Interviewer: The target is 4a-hydroxytetrahydrobiopterin dehydratase from Aquificaceae, an enzyme that helps recycle the cofactor tetrahydrobiopterin. The binder is a minibinder of 91 residues.
Target sequence: MSAEGKPKVYTPEELKSILSELPEWKLQDGYLTREIRLKNFTQVMMLLNAIAYLAEAYWHHPDVCLGFKHMVIKLKTHELDAITERDCILAKEIERLISLYQSRQ
Starting binder sequence: GEEEEAEDFLKAIIQLLGYMRRMRRIGSYIHFSPEFLEEFKKRLERVLIEIEDEELLEELREAAKELRDFDNPDARELVRIVERAFRRRNR

Co-folded model of the target and the binder:
Amino acid sequence: MSAEGKPKVYTPEELKSILSELPEWKLQDGYLTREIRLKNFTQVMMLLNAIAYLAEAYWHHPDVCLGFKHMVIKLKTHELDAITERDCILAKEIERLISLYQSRQ
Amino acid sequence: GEEEEAEDFLKAIIQLLGYMRRMRRIGSYIHFSPEFLEEFKKRLERVLIEIEDEELLEELREAAKELRDFDNPDARELVRIVERAFRRRNR
């Protein structure tokens, strides 16, 4: 993997545009944050597993807080203490997973 | 029923523990709310009384053992809860 290519840090205006595309996500304490309610712990574990796969595929890892019927997903590029394109790419992929699950209801 | 739900709970916990071990980087960023840890403790204690499948119980014990030194305080607390529950079951 190339050691070059630092991820783009978004300006406030760019973040505003990105958040308009991700209405269920918010900026909270410097994190791009998504809270989701789920029916049971099996579904929490299913979503966690899918997020883990994406994190490995994109080589970028969110902070995840687990409850029995909910999950809080937080994204930040810690080395830059900023929201970067890596965070936003992963947030969009995670939201696609969530939408797929919800379309089955 | 209750036995099926208990088995599903144990399998989910074994999966979680194994997941954290195998996916070390993600396991370092997984957190548990205090409410989760308290409910986990209560459920685990009930489940260990109800389950007679020794192979499944040993699988859980081994999964927890492999995470004892994991560099995640919440993971260590989860492991401590599992180990305490087994000690209580054997009394």
Where does the binder sit?

Designer: On a largely greasy surface. Target helices supply Phe41, Val44, Met45, Leu48, Ala52 and Glu56, among others; a target strand supplies Asp63 to Leu66; loops add His61, Pro62, Gly67 and Phe68. The binder covers this with its first helix, its first strand and its second helix, and the strand pairs backbone to backbone with the target's strand. Both the structures and the verdicts here are computed; no experiment stands behind them.

Interviewer: The first design takes the starting binder as the parent and changes Phe32Tyr + Phe40Tyr + Arg43Gln, in the strand and second helix. What happens?

Designer: Predicted binding is reduced, so the parent stays. Phe32 rests on target Leu66, while Phe40 and Arg43 rest on target Phe68. Tyr32 and Gln43 keep only slight contact, and Tyr40 has no lasting one. The added hydroxyls probably suit this greasy patch poorly, though the three changes can't be separated.

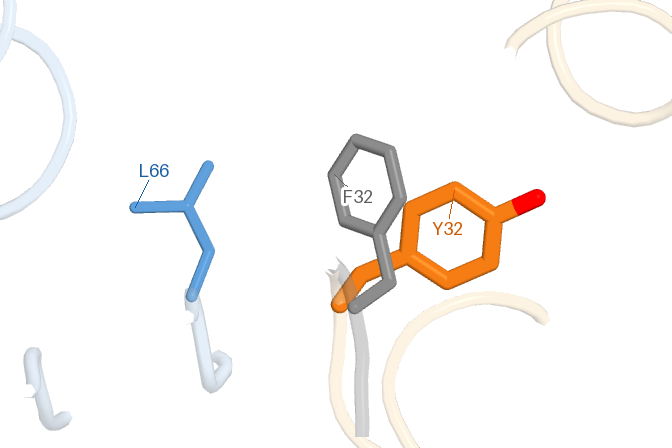
Phe32Tyr beside target Leu66, with the old side chain gray, the new one orange and the target blue. Only one of the repeated predictions is pictured each time, with dashes for its possible hydrogen bonds; the text counts only contacts that most of the models share.

Interviewer: Same parent, now Phe32His + Ser33Val, at the end of the strand and in the loop after it?

Designer: This design is inferior by the score and is dropped. His32 loses most of the contact Phe32 has with target Leu66. Val33 gains a backbone pairing with that same leucine, but the pairing doesn't rescue the design. A likely reason is that histidine is more polar than phenylalanine, a poor match for leucine.

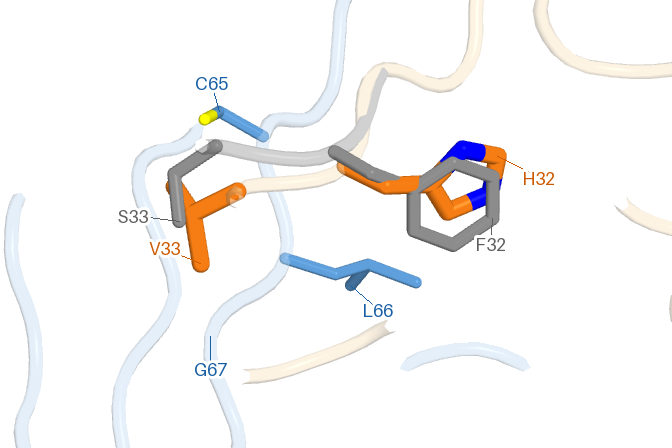
Phe32His and Ser33Val near target Cys65, Leu66 and Gly67.

Interviewer: Next, Leu16Phe in the first helix + His31Glu in the strand?

Designer: Predicted affinity barely moves, and the parent stays. Leu16 touches target Met45; Phe16 reaches Leu48 and Leu66 as well. Glu31 keeps the backbone pairing with target Val64 and Leu66 but loses His31's hydrogen bond to target Asp63, perhaps because both side chains are acidic. The whole pose also shifts, which blurs the comparison.

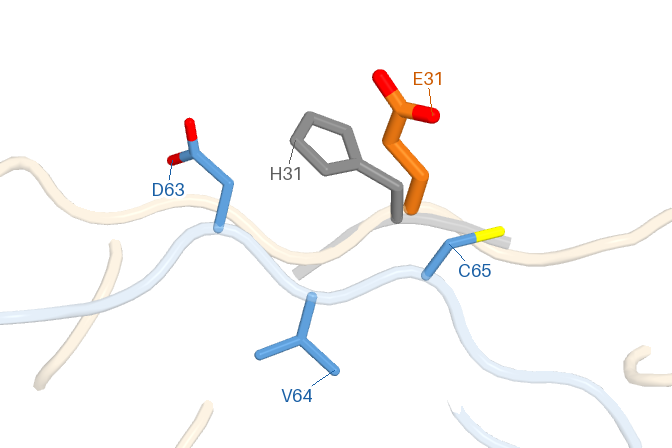
His31Glu beside target Asp63, Val64 and Cys65.

Interviewer: And Tyr19Trp in the first helix, with Glu39Asp + Phe40Trp in the second?

Designer: The predicted effect is negative, so nothing is kept. Trp19 gains contact with target Met45 and Leu48 and a hydrogen bond to Asn49, and Trp40 adds Phe41 to its contact with Phe68. Against that, Asp39 loses Glu39's contact with target Phe68, and the binder's Met23 leaves Glu56. These contacts don't clearly explain the result.

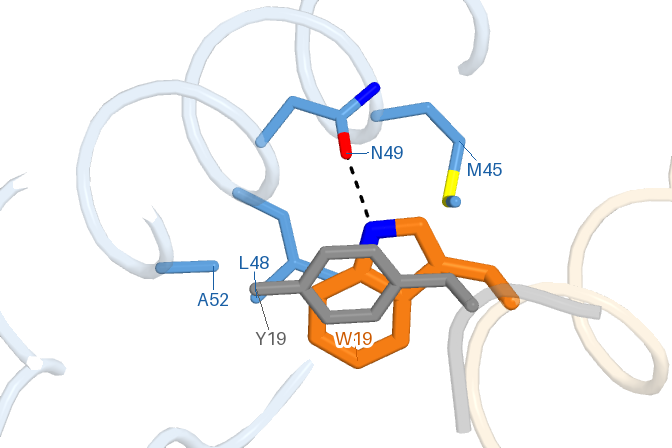
Tyr19Trp among target Met45, Leu48, Asn49 and Ala52.

Interviewer: Then a single change in the loop after the strand, Ser33Arg?

Designer: Predicted binding is essentially unchanged, and the parent stays. Ser33 hardly meets the target, whereas Arg33 lies along target Cys65, Leu66, Gly67 and His70 and adds a backbone pairing with Leu66. Meanwhile the binder's Met23, Arg25 and Ile26 give up contacts with target Glu56, His61 and Ala52. The gains and losses may simply offset each other.

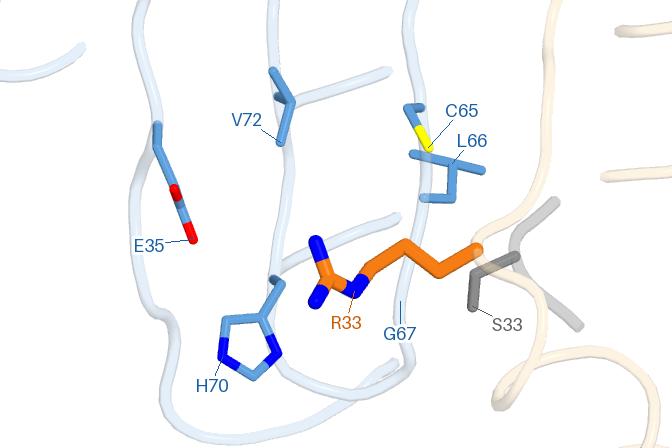
Ser33Arg near target Cys65, Leu66, Gly67 and His70.

Interviewer: Another single change, this time at the start of the strand: Tyr29Lys?

Designer: Predicted affinity rises, and Lys29 is carried forward in a new parent. Tyr29 touches target His61 and Asp63 and pairs through its backbone with Val64. Lys29 keeps all of that, adds contact with Pro62, and its side chain hydrogen-bonds to the backbone of His61. A positive charge beside the acidic Asp63 plausibly helps.

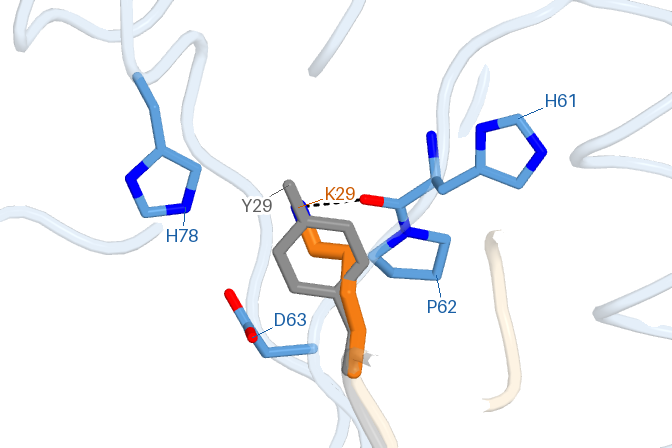
Tyr29Lys beside target His61, Pro62 and Asp63.

Interviewer: On that parent, Phe9Leu in the first helix + Phe32Tyr in the strand + Phe36Tyr in the second helix?

Designer: Predicted binding is sharply reduced, and the parent stays. Leu9 moves from target Phe68 to Phe41, and Tyr32 again keeps little hold on Leu66. Tyr36 retains Phe36's contacts with Phe41, Gly67 and Phe68 and even adds Leu66. Hydroxyls placed among greasy side chains may carry a cost, but the contacts alone don't account for so large a drop.

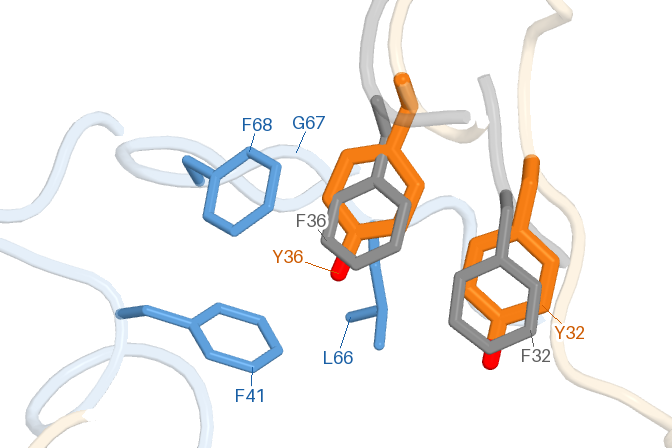
Phe32Tyr and Phe36Tyr near target Phe41, Leu66, Gly67 and Phe68.

Interviewer: Now Leu16Phe + Tyr19Ala, both in the first helix?

Designer: This one is superior by the score, and both changes go into the new parent. Phe16 again spans target Met45, Leu48 and Leu66, where Leu16 met only Met45. Ala19 gives up Tyr19's contact with Ala52 but keeps Asn49 and touches Leu48. The pose shifts, and the binder's Phe9 moves from Phe68 to Phe41 and Met45. The larger greasy ring at 16 may help fill the surface, but the pair can't be split.

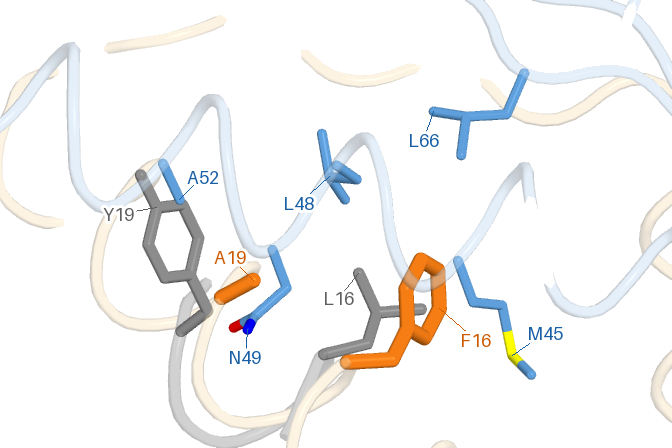
Leu16Phe and Tyr19Ala near target Met45, Leu48, Asn49, Ala52 and Leu66, with the old binder laid onto the new pose.

Interviewer: With that parent, His31Glu in the strand, on its own?

Designer: No real change is predicted, so the parent keeps His31. In this pose His31 no longer hydrogen-bonds to Asp63, and Glu31 matches its remaining contacts: backbone pairing with target Val64 and Leu66, and packing against Cys65. Since the backbone does much of the work here, the side chain may matter less.

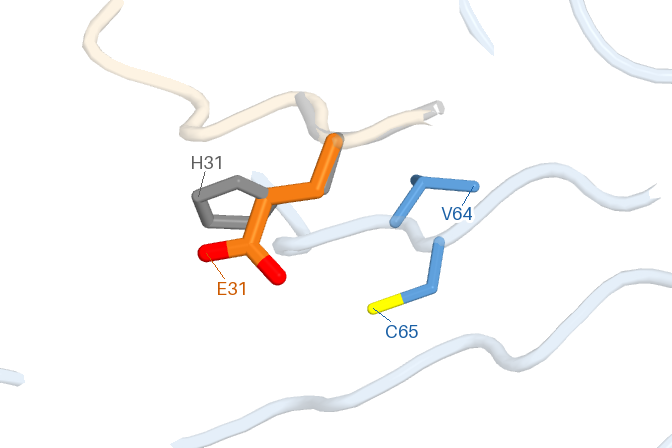
His31Glu beside target Val64 and Cys65.

Interviewer: Arg22His, in the first helix?

Designer: Predicted affinity falls, and Arg22 stays. It forms a salt bridge with target Glu56, hydrogen-bonds to Tyr53 and lies against Ala52 and Tyr53. His22 has no lasting contact with the target. Histidine is shorter and mostly uncharged, so losing the match to Glu56 is the likely reason.

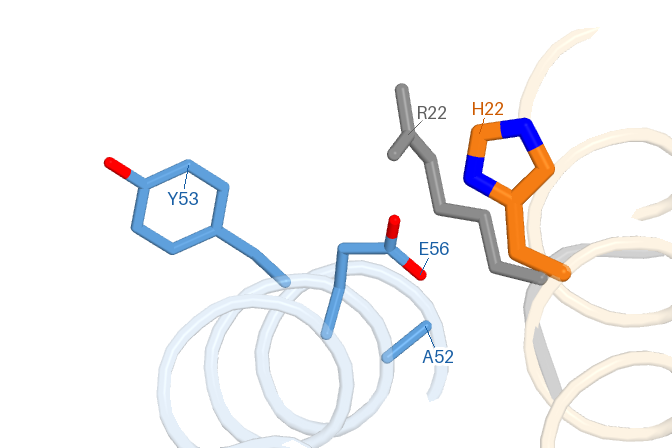
Arg22His near target Ala52, Tyr53 and Glu56.

Interviewer: What about Phe9Tyr in the first helix, with Glu35Lys + Phe36Ala in the second?

Designer: The predicted effect is strongly negative, and the parent stays. Phe36 sits among target Phe41, Val44, Leu66 and Gly67; Ala36 holds only Gly67. Tyr9 keeps Met45 but loses Phe41, while Lys35 gains contact with Phe68. Alanine is probably too small to replace the ring at 36, though the other two changes may contribute.

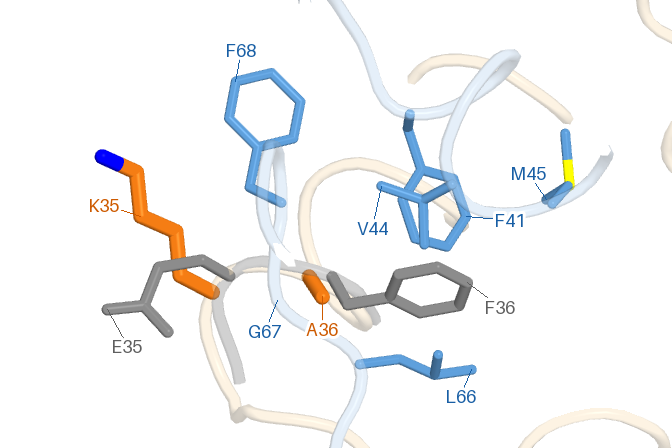
Glu35Lys and Phe36Ala near target Phe41, Val44, Met45, Leu66, Gly67 and Phe68.

Interviewer: Then Ala12Gly + Ile26Gly in the first helix, with His31Glu in the strand?

Designer: Predicted binding is improved, and all three changes join the parent. The contacts don't explain why. Ala12 and Gly12 both touch the target only lightly, and Gly26 gives up most of what Ile26 has: contact with target Ala55, Trp59 and His61, plus a backbone hydrogen bond to His61. Glu31 keeps His31's contacts. Alone, Glu31 makes no real difference in the previous parent, so the gain seems to need at least one of the glycines, but no design tells them apart.

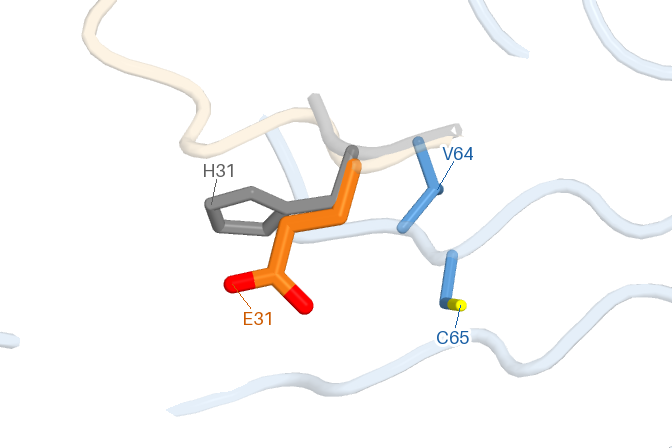
His31Glu beside target Val64 and Cys65.

Interviewer: On this newest parent, Glu31Ser in the strand, with Phe36Leu + Glu39Ser in the second helix?

Designer: By the score this is far inferior, and it is discarded. Ser31 keeps the backbone pairing but loses target Cys65. Leu36 loses Val44 and Met45 while gaining Phe68, and Ser39 keeps Phe68 but loses Phe41. All three side chains are smaller than those they replace, which probably leaves the surface less well covered.

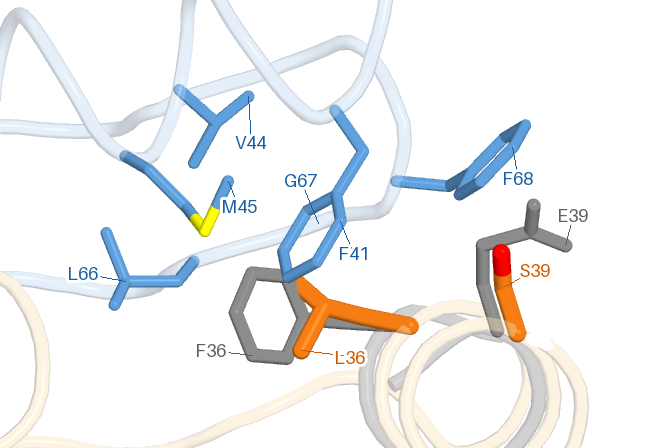
Phe36Leu and Glu39Ser near target Phe41, Val44, Met45, Leu66, Gly67 and Phe68.

Interviewer: Ser33Thr, alone in the loop after the strand?

Designer: Predicted affinity stays about level, and the parent keeps Ser33. Both residues pair through the backbone with target Leu66, and Thr33 also touches Gly67. One extra methyl group is a small difference, which fits the flat result.

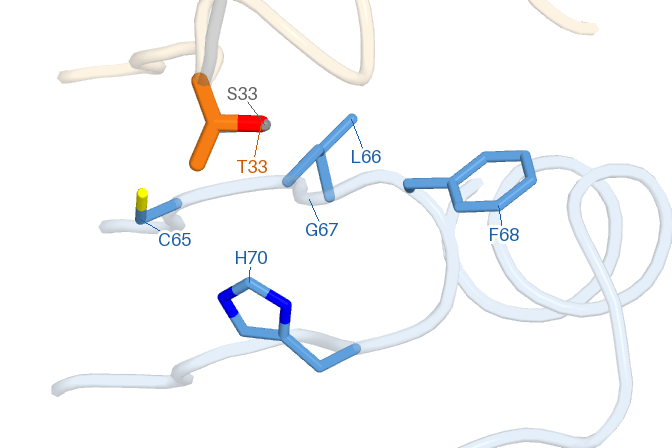
Ser33Thr near target Cys65, Leu66, Gly67, Phe68 and His70.

Interviewer: The same Ser33Thr, now with Arg43Thr in the second helix?

Designer: Again there is no meaningful shift in predicted binding, and neither change is kept. Thr33 behaves as it does alone. Arg43 only grazes target Phe41 and Thr42 in this parent, and Thr43 has no lasting contact, so there is probably little to lose.

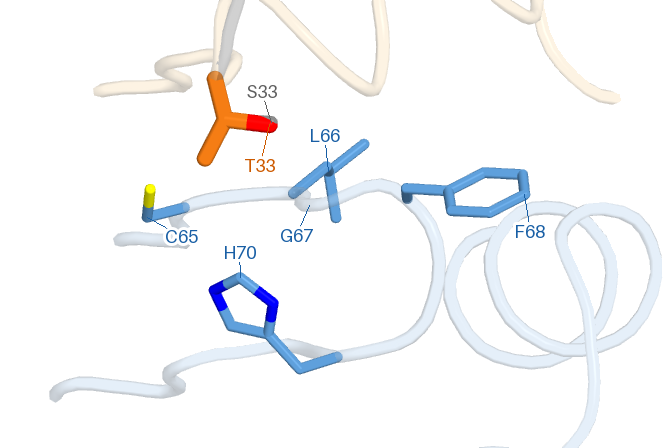
Ser33Thr, here combined with Arg43Thr, near target Cys65, Leu66, Gly67, Phe68 and His70.

Interviewer: Phe16Ile in the first helix + Glu31Phe in the strand + Phe40Tyr in the second helix?

Designer: Predicted affinity falls steeply, and the parent stands. Ile16 swaps Phe16's contacts with target Met45, Leu48 and Leu66 for one with Phe41. Phe31 keeps its pairing and adds Asp63, while Tyr40 loses Phe41 and only brushes Phe68. The smaller side chain at 16 probably covers less of the greasy surface, but the changes aren't separated.

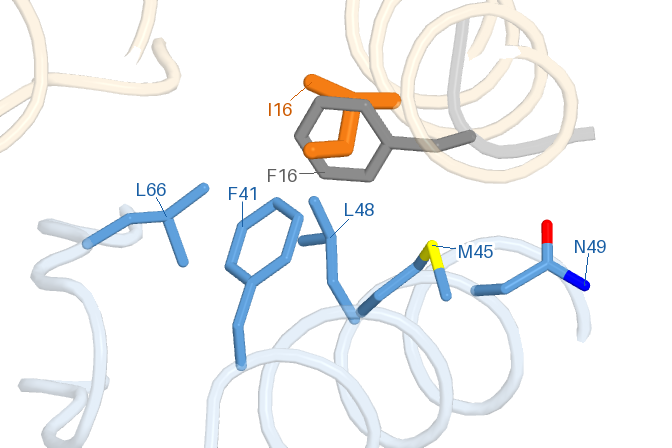
Phe16Ile near target Phe41, Met45, Leu48, Asn49 and Leu66.

Interviewer: And Phe32Val in the strand + Glu39Asp in the second helix?

Designer: The score hardly changes, so the parent remains. Val32 still packs against target Leu66, as Phe32 does, and Asp39 still touches Phe41 and Phe68, as Glu39 does. Each swap keeps the chemical character of the original, greasy for greasy and acidic for acidic, which may be why little changes.

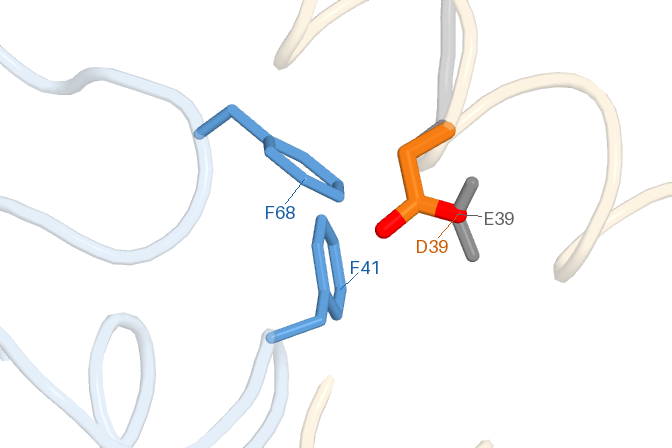
Glu39Asp beside target Phe41 and Phe68.

Interviewer: So which design is best overall?

Designer: The parent that carries Ala12Gly, Leu16Phe, Tyr19Ala, Ile26Gly, Tyr29Lys and His31Glu. Its predicted binding is far better than the starting binder's, and its interface is modelled with confidence.
Best design sequence: GEEEEAEDFLKGIIQFLGAMRRMRRGGSKIEFSPEFLEEFKKRLERVLIEIEDEELLEELREAAKELRDFDNPDARELVRIVERAFRRRNR

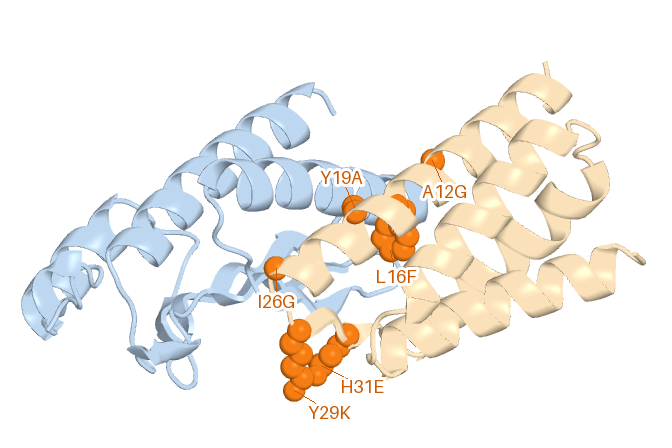
The whole final complex, with the target pale blue, the binder pale orange and the side chains that differ from the start as orange spheres.

Interviewer: What does this target want from a binder?

Designer: The predictions favor large greasy side chains facing target Phe41, Met45, Leu48 and Leu66. Phe36 looks central: tyrosine, alanine and leucine there all appear in designs that drop sharply, though always alongside other changes. Phe9 and Phe16 look similar, with the same doubt. Position 32 should stay greasy; valine is tolerated, while tyrosine and histidine occur only in weaker designs.

Charge matters at the edges. Lys29, near Asp63, and Arg22, facing Glu56, have the clearest support, because each is tested alone. Position 31 accepts histidine or glutamate while its backbone pairs with the target strand, and position 33 tolerates serine, threonine or arginine. Alanine at 19 and glycine at 12 and 26 belong to improved combinations, but their separate effects are unknown.

What the predictions advise against is adding polar groups to the greasy core, shrinking the side chains that fill it, or removing the positive charge opposite Glu56. They also warn against simply counting on added contact: several designs gain some and are predicted to bind no better.